Our target is an acetyltransferase from Pseudomonadota: MTEPTQPNTRQAQGGEFAVKSFQELTTGELMAIYRLRQQVFIIEQNCPYPDIDESDLSARHVFNSDHSKIVAYARIVTDEFGDFHIGRVVVAATQRHQGLGQSLMKTAIGLCQDRDSQRPIIISAQSYLSSFYQALGFEATGDYYLEDNIPHMRMILAPE

Our starting binder is a nanobody: EVQLQASGGGLVQAGGSLRLSCAASGSSRKIDIWAWYRQSPGKERELVAKSYLRSSYIADSVKGRFTISNDAAKNTVDLQMNSLKPEDTAVYYCNAVSYSQSPRNVKSQNVWGQGTQVTVSS

This is the structural model for those sequences.
């Protein structure tokens, strides 16, 4: 388990995640979210694909509330059966390994459980992050696959 | 595309037991979540049970009486119904979800079996 970031750095981020619907996002926030997702998922990972999709319209968007610099983001999509999918989980390269990803995921999980504690949470995890998600209580289903030549596994956090 | 075939319904006396079974065919994709729903006359369809990899959800109204189990090798899910009551009378539907293997897409195959009637007489 990595130690948390320095208190002054983590305090600016850790307890103050914003959550907004698509309609509640300002255009500046939307731009910053998409810039972060593009930088990491497409540019850094060298993986051209259409990252922006219609799920963004119905999702809850979770991000650090430090106004003009969004460095951590995840989205929560509720599917047609009421089950939760957390996706697009990203932390800017300069902010990694400081506990921000864990804080982000704990916040997103809490938002799902607060909405409905009897529903599972589903993720499609890049395989190299399996230990990170397992530490949060997710379990691999045994389904391993490639998405754009990147290894993935499906993981589920079951309700109690 | 996945196709579901349900079986095991029928008429049973109150206090009795039934076992419903649902089999998936037509695809090699793993089923990620199995579920049983039921619909009584004049009511909306309600969730009875879901089966995950290592855990399950059972609706409060049937907790302690119903058990869900799946067999990945046979690609089946069963609903064991014990201590049946007249209010359990309904058409029971199995449901299977196979989530997309794409991190970009939260939609997946979601298929329903044809209903099977369970009638519990007093």
């Amino acid at each position: 388990m990595t130690e948390p970031t320095q208190p002054n750095t983590r305090q600016a981020q850790g307890g103050e995640f914003a959550v907004k619907s698509f309609q509640e996002l300002t255009t500046g926030e939307l731009m910053a979210i998409y810039r972060l997702r593009q930088q990491v998922f497409i540019i850094e990972q060298n993986c051209p694909y259409p990252d922006i999709d219609e799920s963004d319209l119905s999702a809850r968007h979770v991000f650090n509330s430090d106004h003009s610099k969004i460095v951590a983001y995840a989205r929560i999509v509720t599917d047609e059966f009421g089950d939760f999918h957390i996706g697009r989980v990203v932390v800017a390269a300069t902010q990694r390994h400081q506990g921000l990803g864990q804080s982000l995921m704990k916040t997103a999980i809490g938002l799902c459980q607060d909405r409905d504690s009897q529903r599972p949470i589903i993720i499609s995890a890049q395989s190299y992050l399996s230990s990170f998600y397992q530490a949060l209580g997710f379990e691999a289903t045994g389904d391993y696959y490639l998405e754009d030549n990147i290894p993935h596994m499906r993981m589920i956090l079951a309700p109690e | 595309e996945v196709q579901l075939q349900a079986s095991g319904g029928g008429l049973v006396q109150a206090g009795g037991s039934l076992r419903l079974s649902c089999a998936a065919s037509g695809s090699s994709r793993k089923i990620d979540i199995w579920a049983w729903y039921r619909q009584s006359p004049g009511k909306e369809r309600e969730l009875v049970a879901k089966s995950y990899l290592r855990s399950s959800y059972i609706a409060d109204s049937v907790k302690g009486r119903f058990t869900i189990s799946n067999d990945a090798a046979k690609n089946t899910v069963d609903l064991q119904m014990n201590s049946l009551k007249p209010e359990d009378t309904a058409v029971y539907y199995c449901n299977a979800v196979s989530y997309s293997q794409s991190p970009r897409n939260v939609k997946s195959q979601n298929v329903w079996g044809q209903g099977t009637q369970v009638t519990v007489s007093s």

The site spans several target strands and their neighbouring loops. It mixes acidic residues such as E139, D143 and E147 with basic R154 and nonpolar F81, P120 and I156. Numbering runs sequentially along each chain, not by an antibody scheme. Every structure here, and every verdict on binding, comes from computation rather than experiment.

We begin with P103S in CDR3, and the modelled interaction gets far stronger. The starting binder has no reliable placement, but S103 hydrogen-bonds to the target's E147, and its backbone bonds to E147 and R88. Serine offers a hydroxyl and a backbone NH, both missing from proline, which probably helps anchor the loop. This mutant becomes our working design.

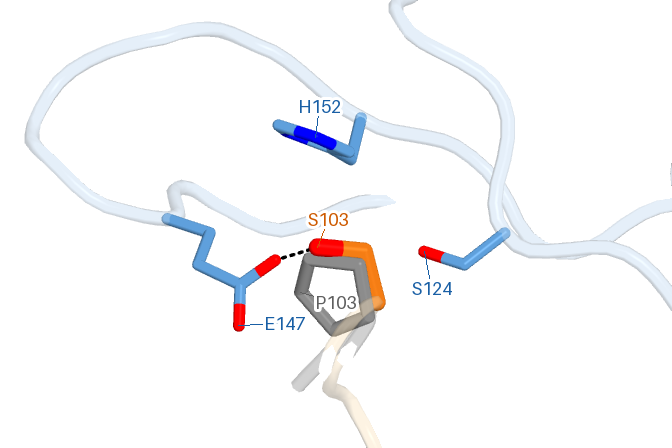
P103S beside the target's S124, E147 and H152, with the old side chain gray, the new one orange and target residues blue. These views use one predicted model apiece and draw its polar contacts as dashes; some don't hold up in repeat predictions, and the text doesn't count them.

Next, Y57K in CDR2 strengthens the modelled interaction. The tyrosine has no lasting contact, whereas the flexible lysine hydrogen-bonds to the target's Q118. Its charge may also suit this acidic surface. We keep it.

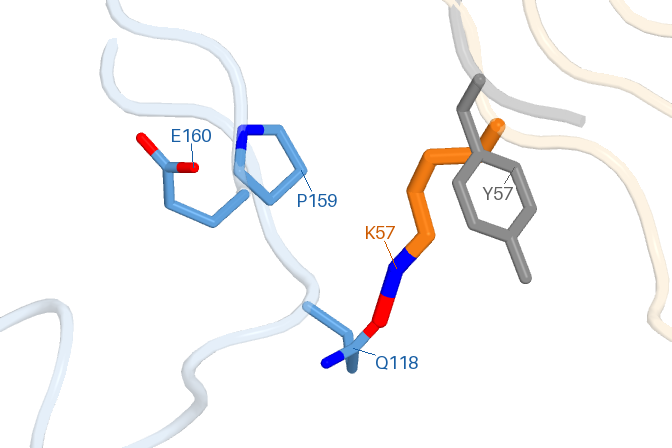
Y57K with the target's Q118, P159 and E160.

With I33T in CDR1 and Y52F in CDR2, the modelled interaction weakens. Isoleucine rests against the target's P120 and I156, while threonine only grazes I156. Phenylalanine retains the tyrosine's packing on the target's P120, A158 and P159. Lost nonpolar contact at 33 is a plausible cause, though the missing hydroxyl at 52 could matter too. We drop both.

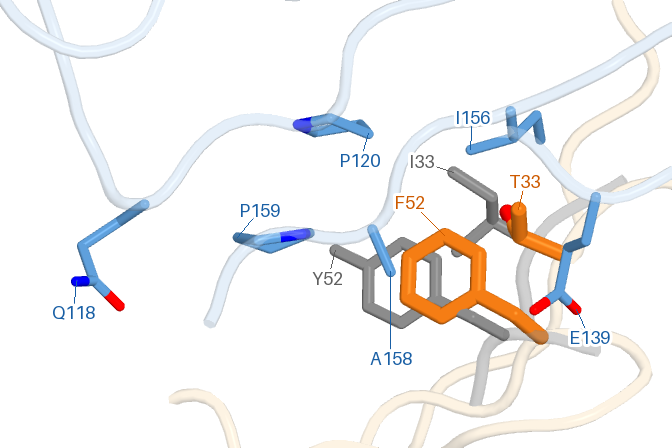
Y52F and I33T with the target's P120, I156, A158 and P159.

Now take D32G in CDR1 with S100P, S102Y and N110S in CDR3: the modelled interaction gets weaker. Glycine gives up a hydrogen bond to the target's T141, and tyrosine merely leans on the target's E147, where serine hydrogen-bonds. Positions 100 and 110 hold their contacts. The lost bonds may outweigh relief from the like charges of binder D32 and target D143. None is kept.

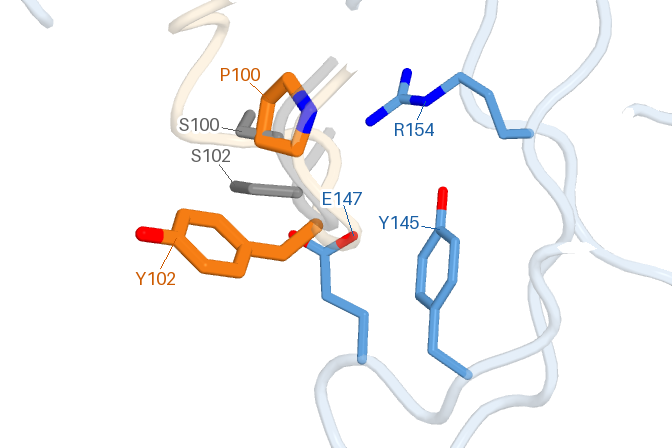
S102Y and S100P with the target's Y145, E147 and R154.

Pairing R29S in CDR1 with Y52S leaves the modelled interaction far weaker. Neither residue at 29 makes a steady contact. At 52, the ring's packing on the target's P120, A158 and P159 gives way to a hydrogen bond with E139. The binder shifts and CDR1 loses contacts, suggesting that the ring helps seat it. The working design stands.

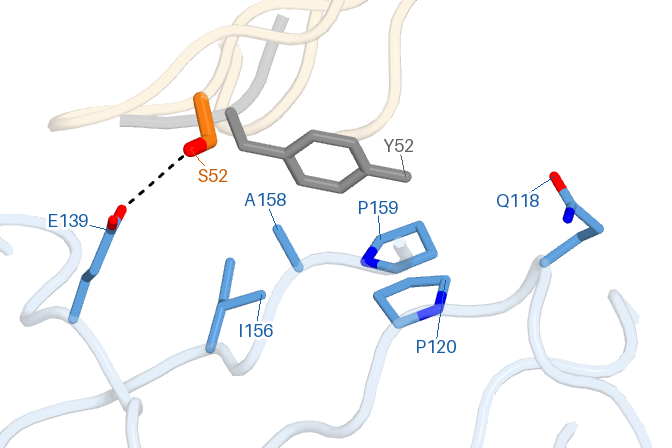
Y52S with the target's P120, E139, A158 and P159.

For I31A in CDR1 with Q101N in CDR3, the modelled interaction gets stronger. Position 31 has no regular partner either way. The shorter amide at 101 still lies against the target's D143 and Y145, but its hydrogen bond moves from D143 to R154. CDR1 loses some contacts, while the binder's R29 gains a salt bridge to the target's D143. We cannot divide the credit, and both go forward.

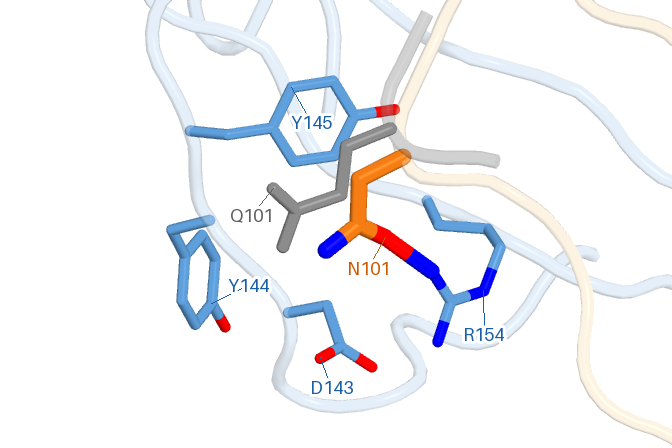
Q101N with the target's D143, Y145 and R154.

R54Q in CDR2 leaves the modelled interaction about the same. A salt bridge to the target's E139 is replaced by a backbone hydrogen bond, and the packing there persists. The charge seems dispensable, but we retain arginine for now.

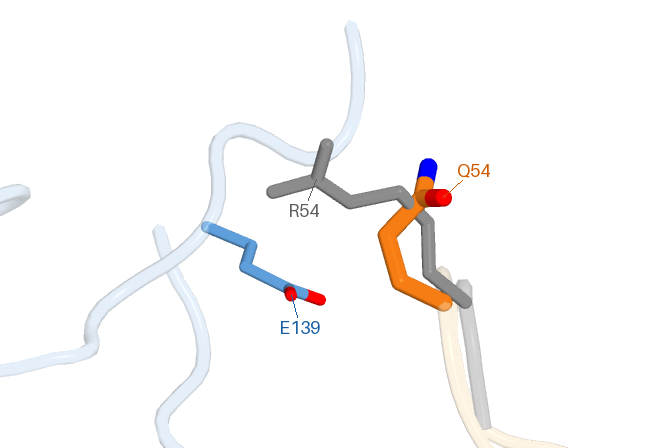
R54Q with the target's E139.

The modelled interaction also holds steady with L53A in CDR2 and V97I in CDR3. Alanine sits against the target's E139 and T141, as leucine does. Valine brushes the target's D83, whereas isoleucine packs against F81. The binder moves, trading contacts in CDR1, so gains and losses may cancel. The working design is unchanged.

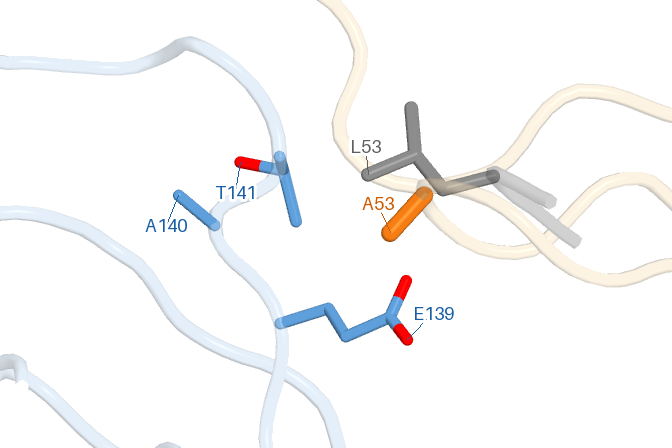
L53A with the target's E139, A140 and T141.

Combine L53A, R54Q and V97I with S108G in CDR3, and the modelled interaction strengthens. The first three repeat the contacts we just saw. Glycine surrenders a hydrogen bond to the target's D79 and only skims E80 and F81, while the binder's D32 gains contacts with the target's T141 and R154. Glycine might let the loop settle, but it is never tested alone, and the benefit may need the combination. We adopt all four.

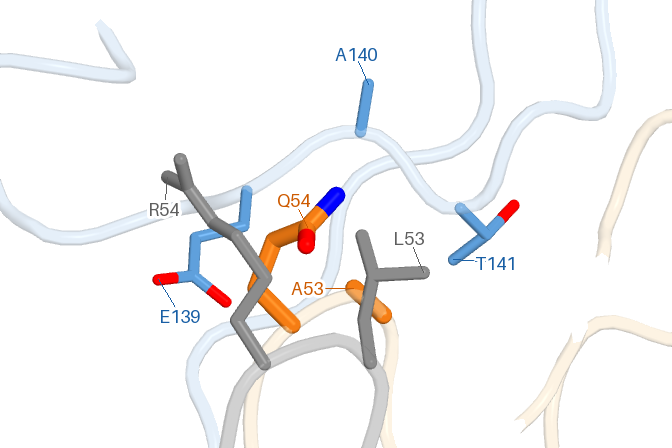
L53A and R54Q with the target's E139, A140 and T141.

Q54Y makes the modelled interaction weaker. Tyrosine still touches the target's E139, but the backbone hydrogen bond disappears, as does the bond from the binder's S55 to E139. Arginine and glutamine both fit here, so the rigid ring may be the difficulty. Glutamine stays.

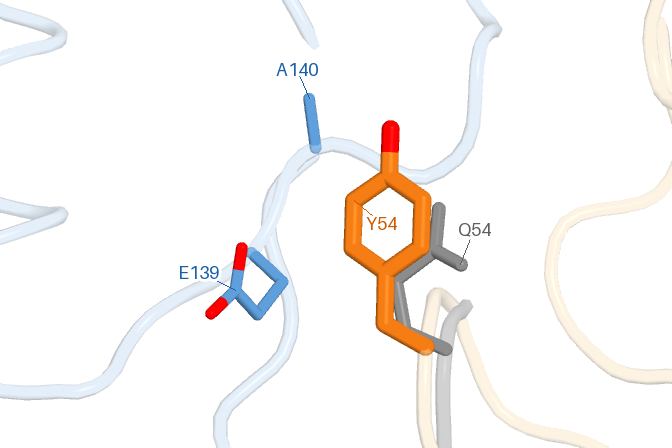
Q54Y with the target's E139 and A140.

Next door, with A53Y, the modelled interaction gets far weaker. Packing moves from the target's E139 and T141 to A140 and T141. The binder's Y52 loses the target's I156, and its Y99 loses a hydrogen bond to the target's D79. A site that accepts alanine or leucine seems unable to take the ring without disturbing the interface. We keep alanine.

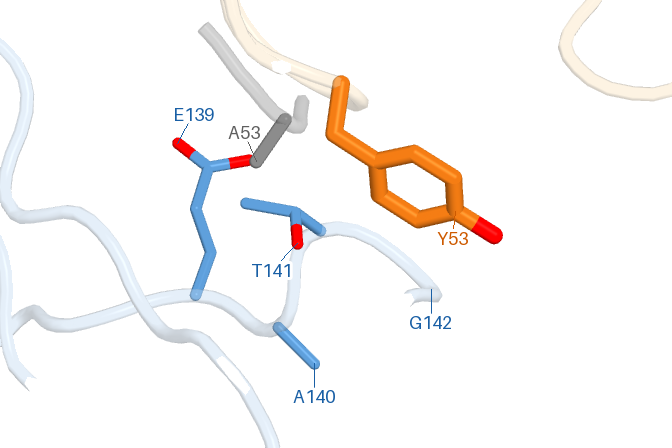
A53Y with the target's E139, A140 and T141.

Y52W together with S103N greatly weakens the modelled interaction. Tryptophan retains the target's I156, A158 and P159 but misses P120. Asparagine hydrogen-bonds to the target's R88 and E147, yet serine's backbone bonds are gone. Either larger residue could spoil the fit, and we take neither.

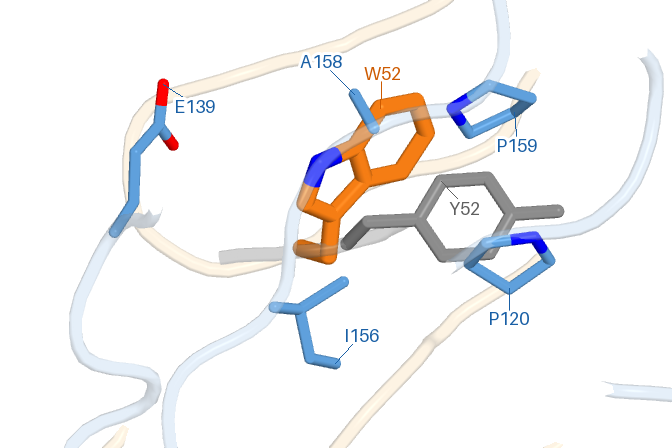
Y52W with the target's P120, I156, A158 and P159.

With S55L in CDR2 and I97M, S100D and N101D in CDR3, the modelled interaction is weaker. Leucine cannot make serine's hydrogen bond to the target's E139, while methionine stays on F81. The binder's D101 leaves the target's Y145 for S124 and a salt bridge with R154, but D100 loses the backbone bond to that arginine. The new charge pair apparently cannot cover the losses, and we discard the set.

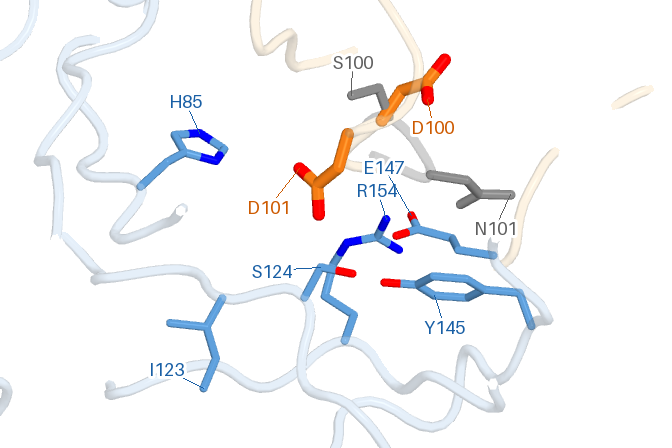
N101D and S100D with the target's S124, Y145 and R154, the old binder overlaid on the new pose.

S28N in CDR1 with S100D gives a stronger modelled interaction. Position 28 has no steady partner before or after, and this time D100 preserves the backbone bond to the target's R154. The binder's Y99 adds packing on the target's D79, and its R104 adds a backbone bond to the target's R88. Aspartate may suit the nearby positive charge, but the mutated residues' own contacts do not explain the gain. Both join the working design.

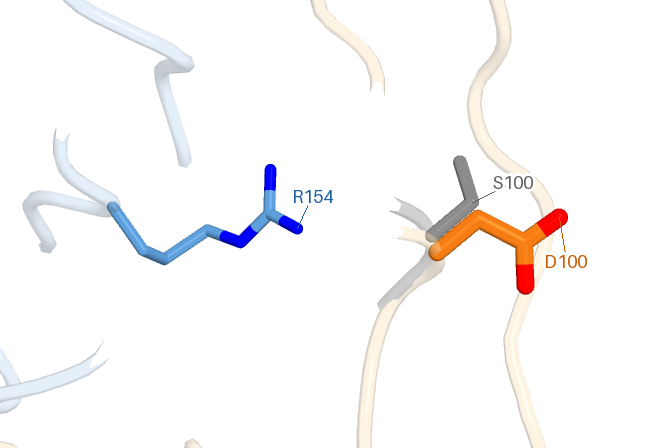
S100D with the target's R154.

Under I97T and S103N, the modelled interaction weakens. Threonine still meets the target's F81, but asparagine rests on S124 and loses serine's bonds to E147. The binder's Y99 and R104 also lose their bonds to the target's D79 and R88, respectively. Both mutants carrying N103 fare worse, which hints at a preference for serine, though neither isolates it. We keep neither mutation.

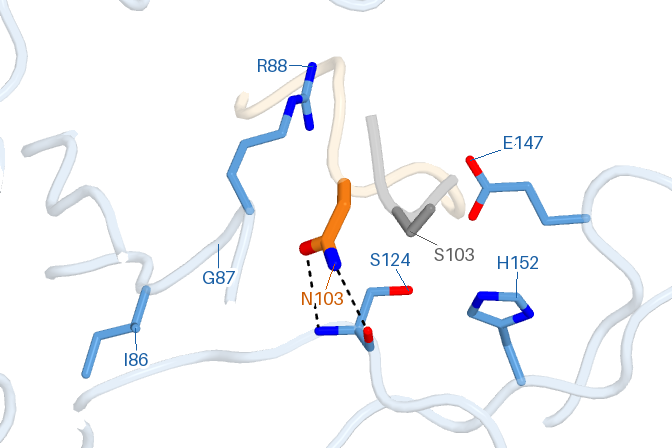
S103N with the target's R88, S124 and E147.

Our best design therefore carries S28N, I31A, L53A, R54Q, Y57K, V97I, S100D, Q101N, P103S and S108G. Its interface is confidently modelled, and its predicted binding is far stronger than at the start: EVQLQASGGGLVQAGGSLRLSCAASGSNRKADIWAWYRQSPGKERELVAKSYAQSSKIADSVKGRFTISNDAAKNTVDLQMNSLKPEDTAVYYCNAISYDNSSRNVKGQNVWGQGTQVTVSS

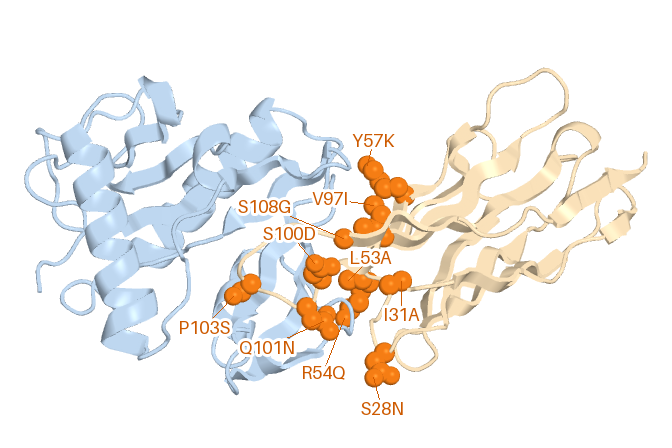
The final complex, with the target pale blue, the binder pale orange and side chains that differ from the start as orange spheres.

So what does this target want? In CDR3, the predictions favor small hydrogen-bonding residues at 102 and 103 facing the target's E147, with serine at 103 the best-supported choice. The binder's R104 forms salt bridges with the target's E147 and D148, and its Y99 lies across the target's D79, F81, H85, I122 and R154, though neither is ever varied. The binder's I97 meets the target's F81, and its backbone at 100 bonds to the target's R154.

In CDR1 and CDR2, the predictions favor isoleucine at 33 and tyrosine at 52 on the target's nonpolar patch around I156, and aspartate at 32 beside its T141 and R154. They favor a compact residue at 53, polar residues at 54 and 55 against the target's E139, and lysine at 57, which ends up bonding to the backbone of the target's E160. They argue against proline at 103, tyrosine at 53 or 54 and, less certainly, any replacement of the tyrosine at 52.